User: The target is a DUF503 domain-containing protein from Candidatus Hydrogenedentes, possibly a single domain of it.

Its sequence: MTIGLLQLDLLLPEANSLKDKRRVLKSLKDRLHNRFNCSVAETEYQDTWRRSRIAVCVVGGETAHVNSQLSSIVAYVEGNGGAVLADYRIEML

The starting nanobody: QLQLVESGGGLVQAGGSMRLSCAASRNVNFIYMGWHRQAPGKQRELVAKILRGRPSYADSVKGRFTISRDNTKNTVYLQMNSLKVEDTAVYYCAAVDLSNYEWYWGQGTQVTVSS

Computed backbone of the complex, before any changes:
Amino acid sequence: MTIGLLQLDLLLPEANSLKDKRRVLKSLKDRLHNRFNCSVAETEYQDTWRRSRIAVCVVGGETAHVNSQLSSIVAYVEGNGGAVLADYRIEML
Amino acid sequence: QLQLVESGGGLVQAGGSMRLSCAASRNVNFIYMGWHRQAPGKQRELVAKILRGRPSYADSVKGRFTISRDNTKNTVYLQMNSLKVEDTAVYYCAAVDLSNYEWYWGQGTQVTVSS
């Protein structure tokens, strides 16, 4: 059993309110859940309009598979409009 | 205290060109530098950005606008060609500090495109 943790540091350049931020993040979370078997939560900066830190967790039988899933999530987020991926970190637990 | 100061705005005829400049008051390692604009009665929108040295553009300005950076002068530029009346807005410079991901904004410069 392998647990993979992905931390995403996001910039939200077009968020002009907390409501705008929530809309962008909800759309991102929904698309991630639709494409990947993962858990997603905002862990920091909940009250900051144009910044977010998101944690993504994936569990699997093999480390190589979990790493491949997390790398695909990073690539997806990098290609997604509305949010800018400033940094990410992957940790196998 | 980091400040961003825009310059270069003004009045221009449709089809014309204009170059905006944004000077940072300190030499800071920015992960993001960009131009946003706000037309009357509309929300601020992203126009162009440089993220980790890679430029990208809103679809409405692709092929007409070019963003560039001069690291020796702590300055980012927006070259605007083939200007349209729809480009009329206040243009804001934005930057994000690599060390803490804090957003900084300029005061804005007016660009008015007349037909």

What is the site like?

Model: The target's strands present nonpolar Leu11, Val84, Leu85 and Ala86 alongside charged Asp9, Arg51 and Asp87. Its loops add Leu12, Pro13, Glu14, Asn16 and Arg50, and a helix supplies Glu78. All structures and outcomes here are computed predictions, with no experimental test behind them. Numbering runs sequentially along each chain, without an antibody scheme. Each nanobody mutant is built from and compared with the template, the best design so far.

User: What does Y32M+R52M+Y101S do?

Model: In CDR1, Tyr32 rests on target Leu11 and Pro13. In CDR2, Arg52 touches target Ala86 and hydrogen-bonds to the Leu85 and Ala86 backbone. In CDR3, Tyr101 lies against target Asp9 and Arg51 and hydrogen-bonds to Asp87. The mutant is predicted to impair binding. It has no reliable placement, perhaps because methionine cannot replace arginine's hydrogen bonds and both rings are gone.

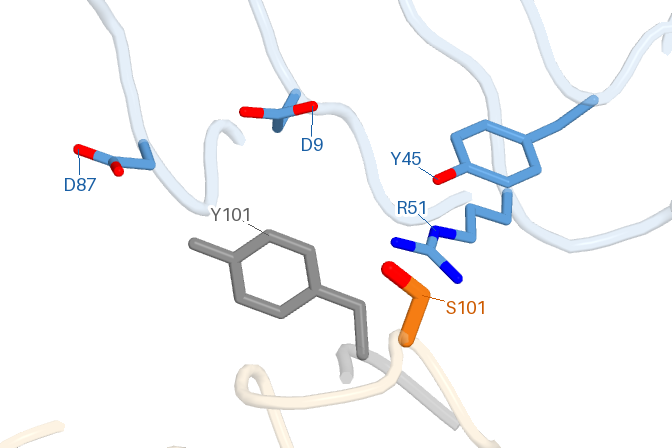
Y101S is overlaid on the template's pose, with the old side chain gray, the new one orange, and target Asp9, Tyr45, Arg51 and Asp87 blue. Dashes in these pictures mark polar contacts in a single prediction; some don't hold up in repeat predictions, and the text doesn't count them.

User: And R52L+N100E?

Model: Binder Arg52 holds the target's strand backbone, while Asn100 in CDR3 makes a backbone hydrogen bond with target Arg51. By the model, this mutant is less likely to bind. Its contacts are uncertain, but leucine's side chain donates no hydrogen bonds, which may contribute.

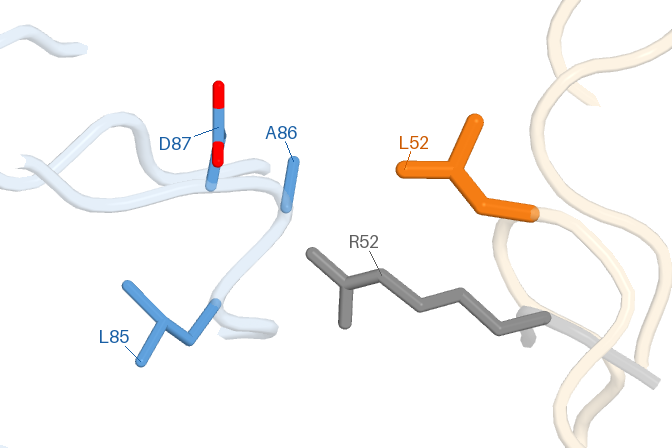
R52L is shown beside target Leu85, Ala86 and Asp87.

User: What about I31Y+R52I?

Model: Ile31 in CDR1 and binder Arg52 both touch target Ala86. Replacing them is predicted to impair binding, and no clear pose emerges. Tyrosine might crowd this spot, while isoleucine lacks arginine's polar tip.

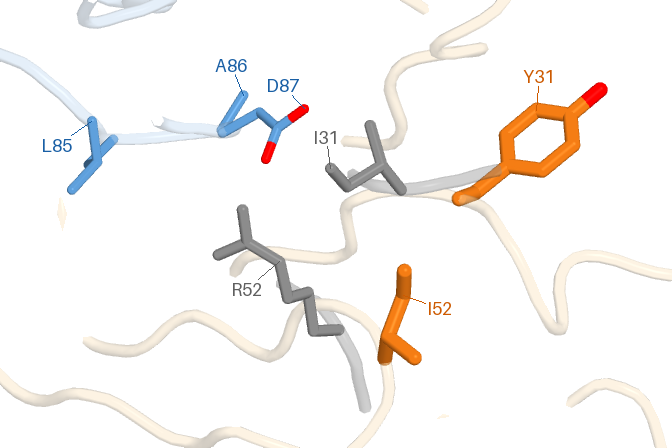
I31Y+R52I appears with target Leu85, Ala86 and Asp87.

User: How does I31A+Y101D fare?

Model: Binder Ile31 covers target Ala86, and binder Tyr101 meets target Asp9, Arg51 and Asp87. The model makes binding less likely and leaves the geometry unresolved. Plausibly, alanine covers too little and the target's acids repel the new aspartate.

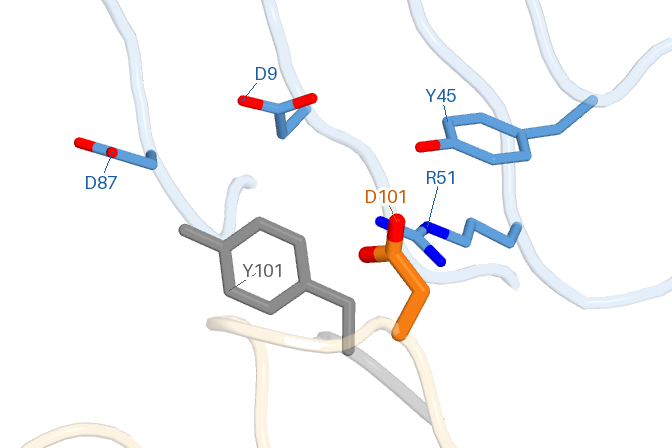
Y101D is overlaid on the template's pose near target Asp9, Arg51 and Asp87.

User: What happens with R52F+Y101F+W103F?

Model: Binder Arg52 bonds to the target's backbone, and binder Tyr101 to target Asp87. Trp103 in CDR3 lies against target Leu11, Pro13 and Arg50 and bonds to the Arg50 backbone. Impaired binding is predicted, without a dependable pose. Phenylalanine removes the side-chain hydrogen-bond donor at each position, so rings alone may be insufficient.

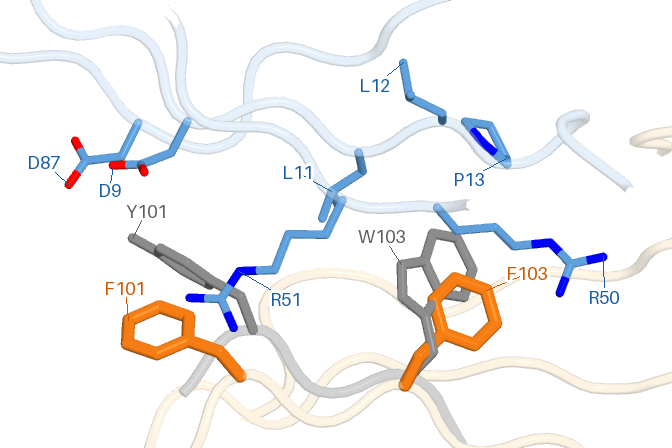
Y101F+W103F is overlaid on the template's pose near target Asp9, Leu11, Pro13, Arg50, Arg51 and Asp87.

User: And L51V+W103V?

Model: Leu51 in CDR2 contacts target Val84, and binder Trp103 spans target Leu11, Pro13 and Arg50. This mutant is less likely to bind, by the model, which cannot place it firmly. Losing tryptophan's broad surface is a plausible cause, though neither substitution is isolated.

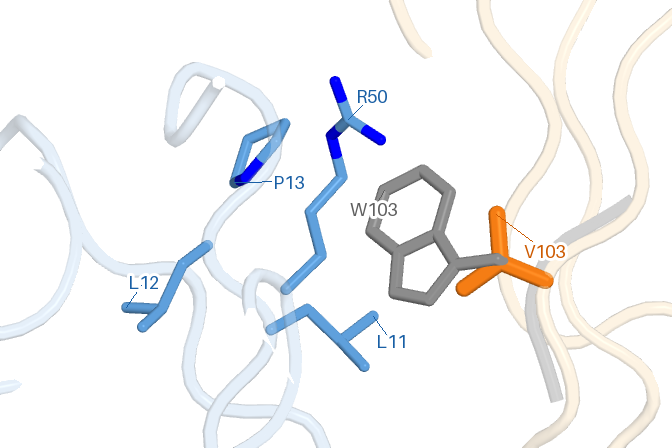
W103V is overlaid on the template's pose near target Leu11, Pro13 and Arg50.

User: What of R52Q+V96T?

Model: Binder Arg52 reaches the backbone of target Leu85 and Ala86, and Val96 in CDR3 sits on target Leu11. The pair is predicted to impair binding. New contacts are unclear, but glutamine may fall short, and threonine brings a hydroxyl to a nonpolar contact.

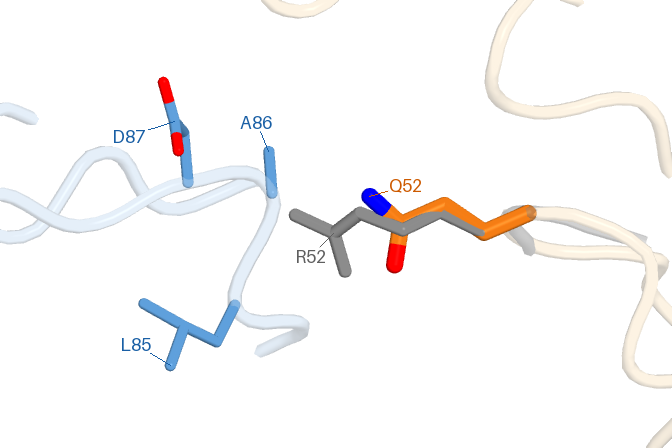
R52Q is overlaid on the template's pose near target Leu85, Ala86 and Asp87.

User: How about F30P+V96T?

Model: Phe30 in CDR1 has no consistent contact with the target, whereas binder Val96 meets target Leu11. Binding is less likely in the model, and the arrangement is uncertain. Proline could distort CDR1, or threonine could suit the leucine poorly.

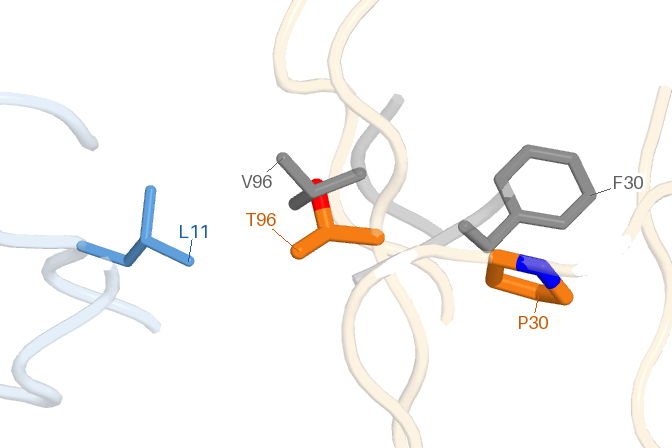
F30P+V96T is shown with target Leu11.

User: What does K49R+R52K+Y101V give?

Model: Lys49 in CDR2 only grazes target Val84. Binder Arg52 and Tyr101 hydrogen-bond along the target's stretch from Leu85 to Asp87. The prediction is impaired binding, so the starting design remains the template. No trustworthy pose results. Lysine may not reproduce arginine's bonding geometry, and valine lacks tyrosine's reach.

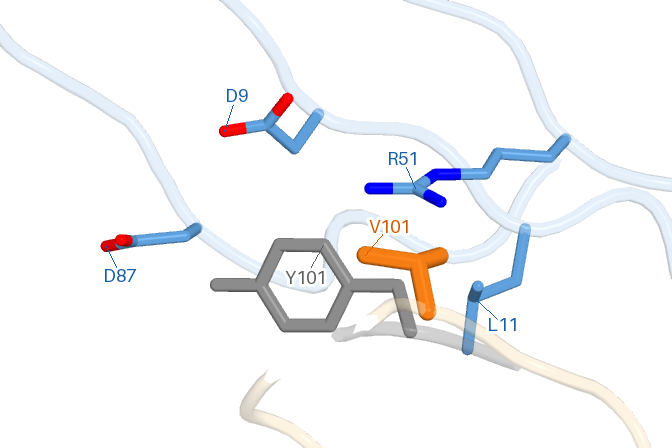
Y101V is overlaid on the template's pose near target Asp9, Leu11, Arg51 and Asp87.

User: And L51M+N100D+Y101K?

Model: Binder Leu51 touches target Val84, binder Asn100 bonds to target Arg51, and binder Tyr101 meets target Asp9, Arg51 and Asp87. This mutant is predicted to improve binding and becomes the template.

Binder Met51 and Asp100 keep their predecessors' contacts. Lys101 forms salt bridges with target Asp9 and Asp87 and a backbone hydrogen bond with target Arg51. Elsewhere, binder Glu102 gains a salt bridge to target Arg51, and framework Gln43 reaches target Asn16. Framework Arg44 is no longer near the like-charged target Arg50, while binder Arg52 loses its packing against target Ala86. Better charge matching probably helps, but the credit belongs to the whole set.

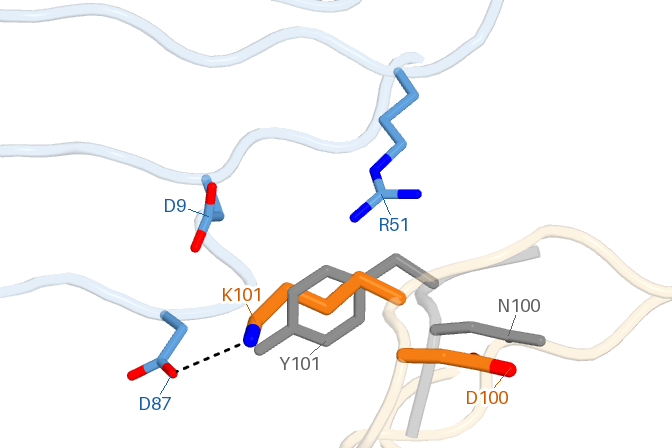
N100D+Y101K is shown with target Asp9, Arg51 and Asp87.

User: What about V96K+E102H?

Model: Binder Val96 rests on target Leu11, and Glu102 in CDR3 pairs with target Arg51. By the model, the mutant is far less likely to bind, with no settled placement. It may suffer both from a charge against leucine and from losing the salt bridge.

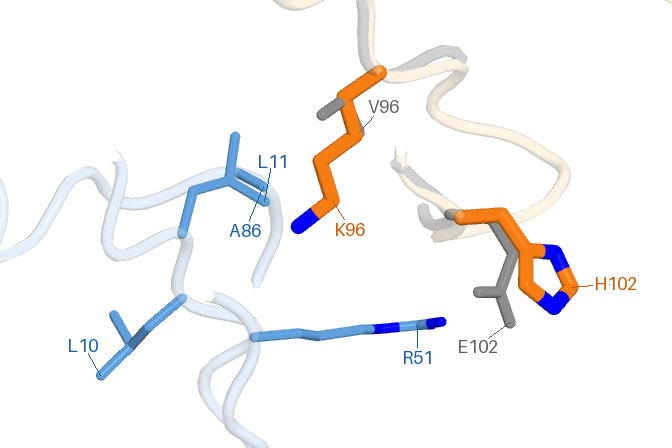
V96K+E102H is overlaid on the template's pose near target Leu11, Arg51 and Ala86.

User: How does M51V+K101Y compare?

Model: Binder Met51 contacts target Val84, and binder Lys101 bridges target Asp9 and Asp87. The model finds this mutant more likely to bind, making it the new template.

Binder Val51 stays on target Val84. Tyr101 gives up the salt bridges, leaning on target Arg51 and hydrogen-bonding to Asp87. Framework Leu46 gains contact with target Pro13, while binder Trp103 loses target Leu11. Compact valine may fit better than methionine, but the contacts do not clearly explain the gain.

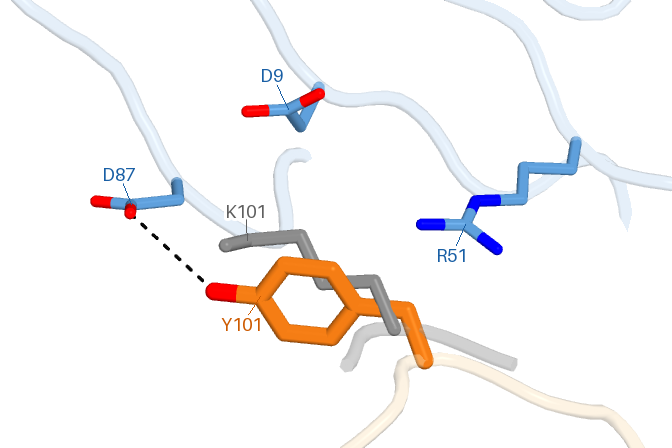
K101Y appears beside target Asp9, Arg51 and Asp87.

User: And Y32I+R52W?

Model: Binder Tyr32 covers target Leu11 and Pro13, while binder Arg52 touches target Ala86 and bonds to that strand's backbone. These substitutions are predicted to impair binding severely. The pose is unreliable, but isoleucine may cover less surface, and rigid tryptophan probably cannot mimic arginine's bonds.

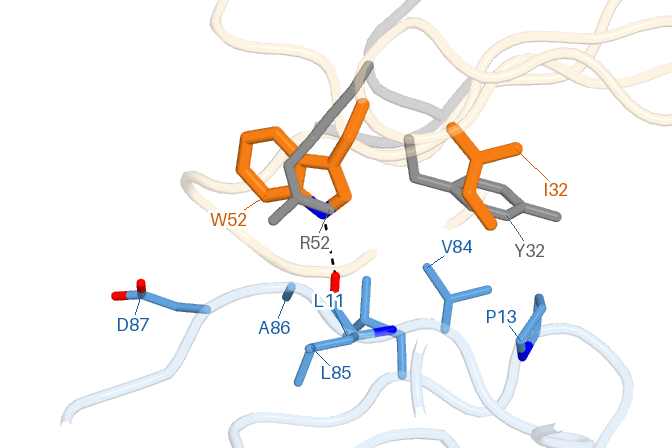
Y32I+R52W is shown with target Leu11, Pro13, Leu85 and Ala86.

User: What happens with V51L+W103F?

Model: Binder Val51 meets target Val84. Binder Trp103 lies on target Pro13 and Arg50, bonding to the latter's backbone. Binding becomes much less likely, by the model, and the new contacts cannot be assigned. Leucine already fits against target Val84 in the starting design, so suspicion falls more on phenylalanine's smaller ring and missing NH.

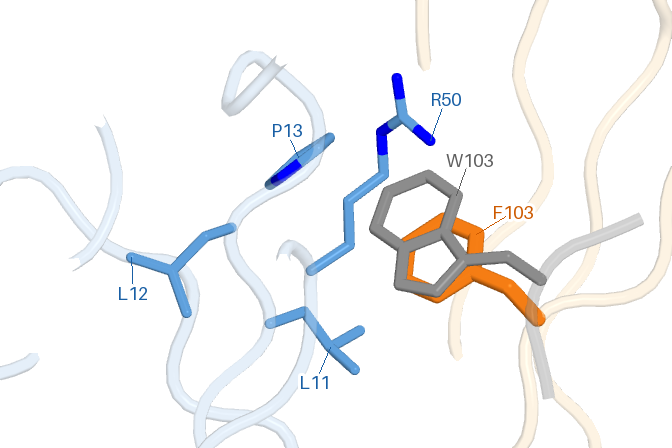
W103F appears with target Leu11, Leu12, Pro13 and Arg50.

User: What of V51I+Y101N?

Model: Binder Val51 touches target Val84, and binder Tyr101 engages target Arg51 and Asp87. A large impairment of binding is predicted, with no convincing docked arrangement. Asparagine may be too short to replace tyrosine, although isoleucine's extra bulk could also matter.

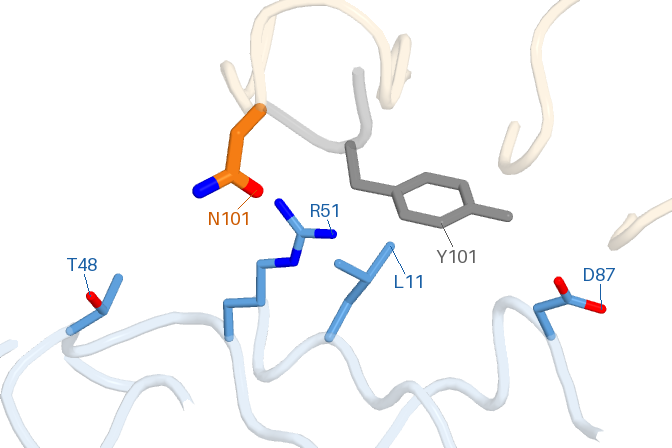
Y101N is shown near target Leu11, Thr48, Arg51 and Asp87.

User: How does V96T+D100N do?

Model: Binder Val96 sits on target Leu11, and in this template Asp100 only brushes target Arg51. The mutant is predicted to impair binding, so the template stands. Thr96 still meets target Leu11 and Asn100 makes a backbone hydrogen bond with target Arg51, but binder Leu46 loses target Pro13. The cost may come from polarity beside leucine or from removing a negative charge near arginine.

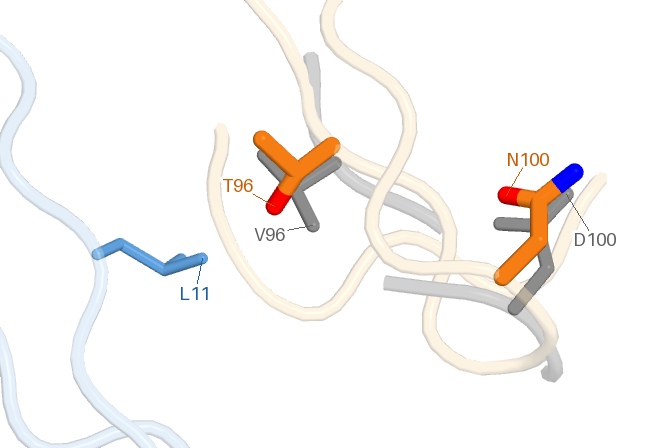
V96T+D100N is shown with target Leu11.

User: And K49F+Y101K?

Model: In this template, Lys49 lies against target Val84, while Tyr101 contacts target Arg51 and bonds to Asp87. The mutant is more likely to bind, by the model, and takes over as the template.

Phe49 keeps the contact with target Val84. Lys101 restores the salt bridges to target Asp9 and Asp87 and the backbone bond with target Arg51. Binder Leu98 now touches target Asp87, and binder Trp103 regains target Leu11. A nonpolar ring beside valine and a positive charge between acids both seem suitable, though their effects cannot be separated.

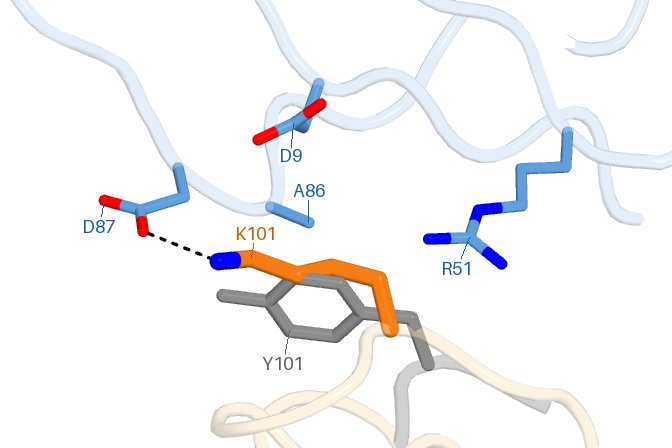
Y101K appears with target Asp9, Arg51, Ala86 and Asp87.

User: Which design is best overall?

Model: The one carrying K49F+L51V+N100D+Y101K relative to the start. By the model, it is far more likely to bind than the starting nanobody, although confidence in its interface is only moderate.

Its sequence: QLQLVESGGGLVQAGGSMRLSCAASRNVNFIYMGWHRQAPGKQRELVAFIVRGRPSYADSVKGRFTISRDNTKNTVYLQMNSLKVEDTAVYYCAAVDLSDKEWYWGQGTQVTVSS

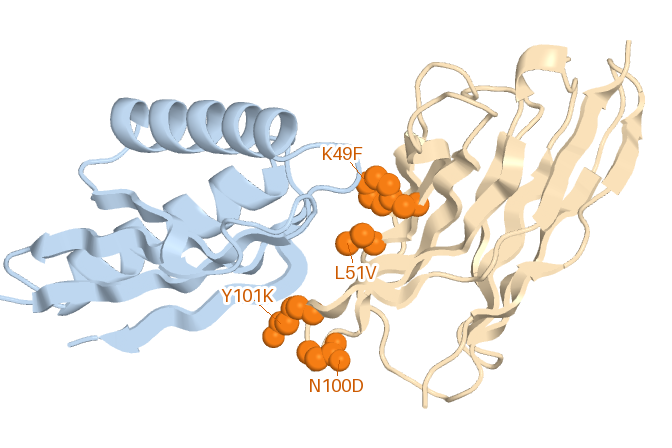
The whole complex shows the target in pale blue and the binder in pale orange, with the K49F+L51V+N100D+Y101K side chains as orange spheres.

User: What does this target want from a binder?

Model: The predictions favor nonpolar cover for two patches: binder Tyr32, Val96 and Trp103 over target Leu11 and Pro13, and binder Phe49, Val51 and Ile31 over target Val84 and Ala86. They also favor side chains that donate hydrogen bonds to the target's backbone, namely binder Arg52 and Trp103. Every mutant replacing either fares worse, though always with other substitutions present.

Near target Arg51, they favor acidic binder residues at 100 and 102. Binder position 101 appears to need a long side chain with a donor that reaches target Asp87. Lysine and tyrosine each appear in improved mutants, and lysine also pairs with target Asp9.

With the caveat that no substitution is assessed alone, the predictions argue against a short or acidic residue at binder position 101, a polar or charged one at 96, a smaller one at 103, and giving up arginine at 52.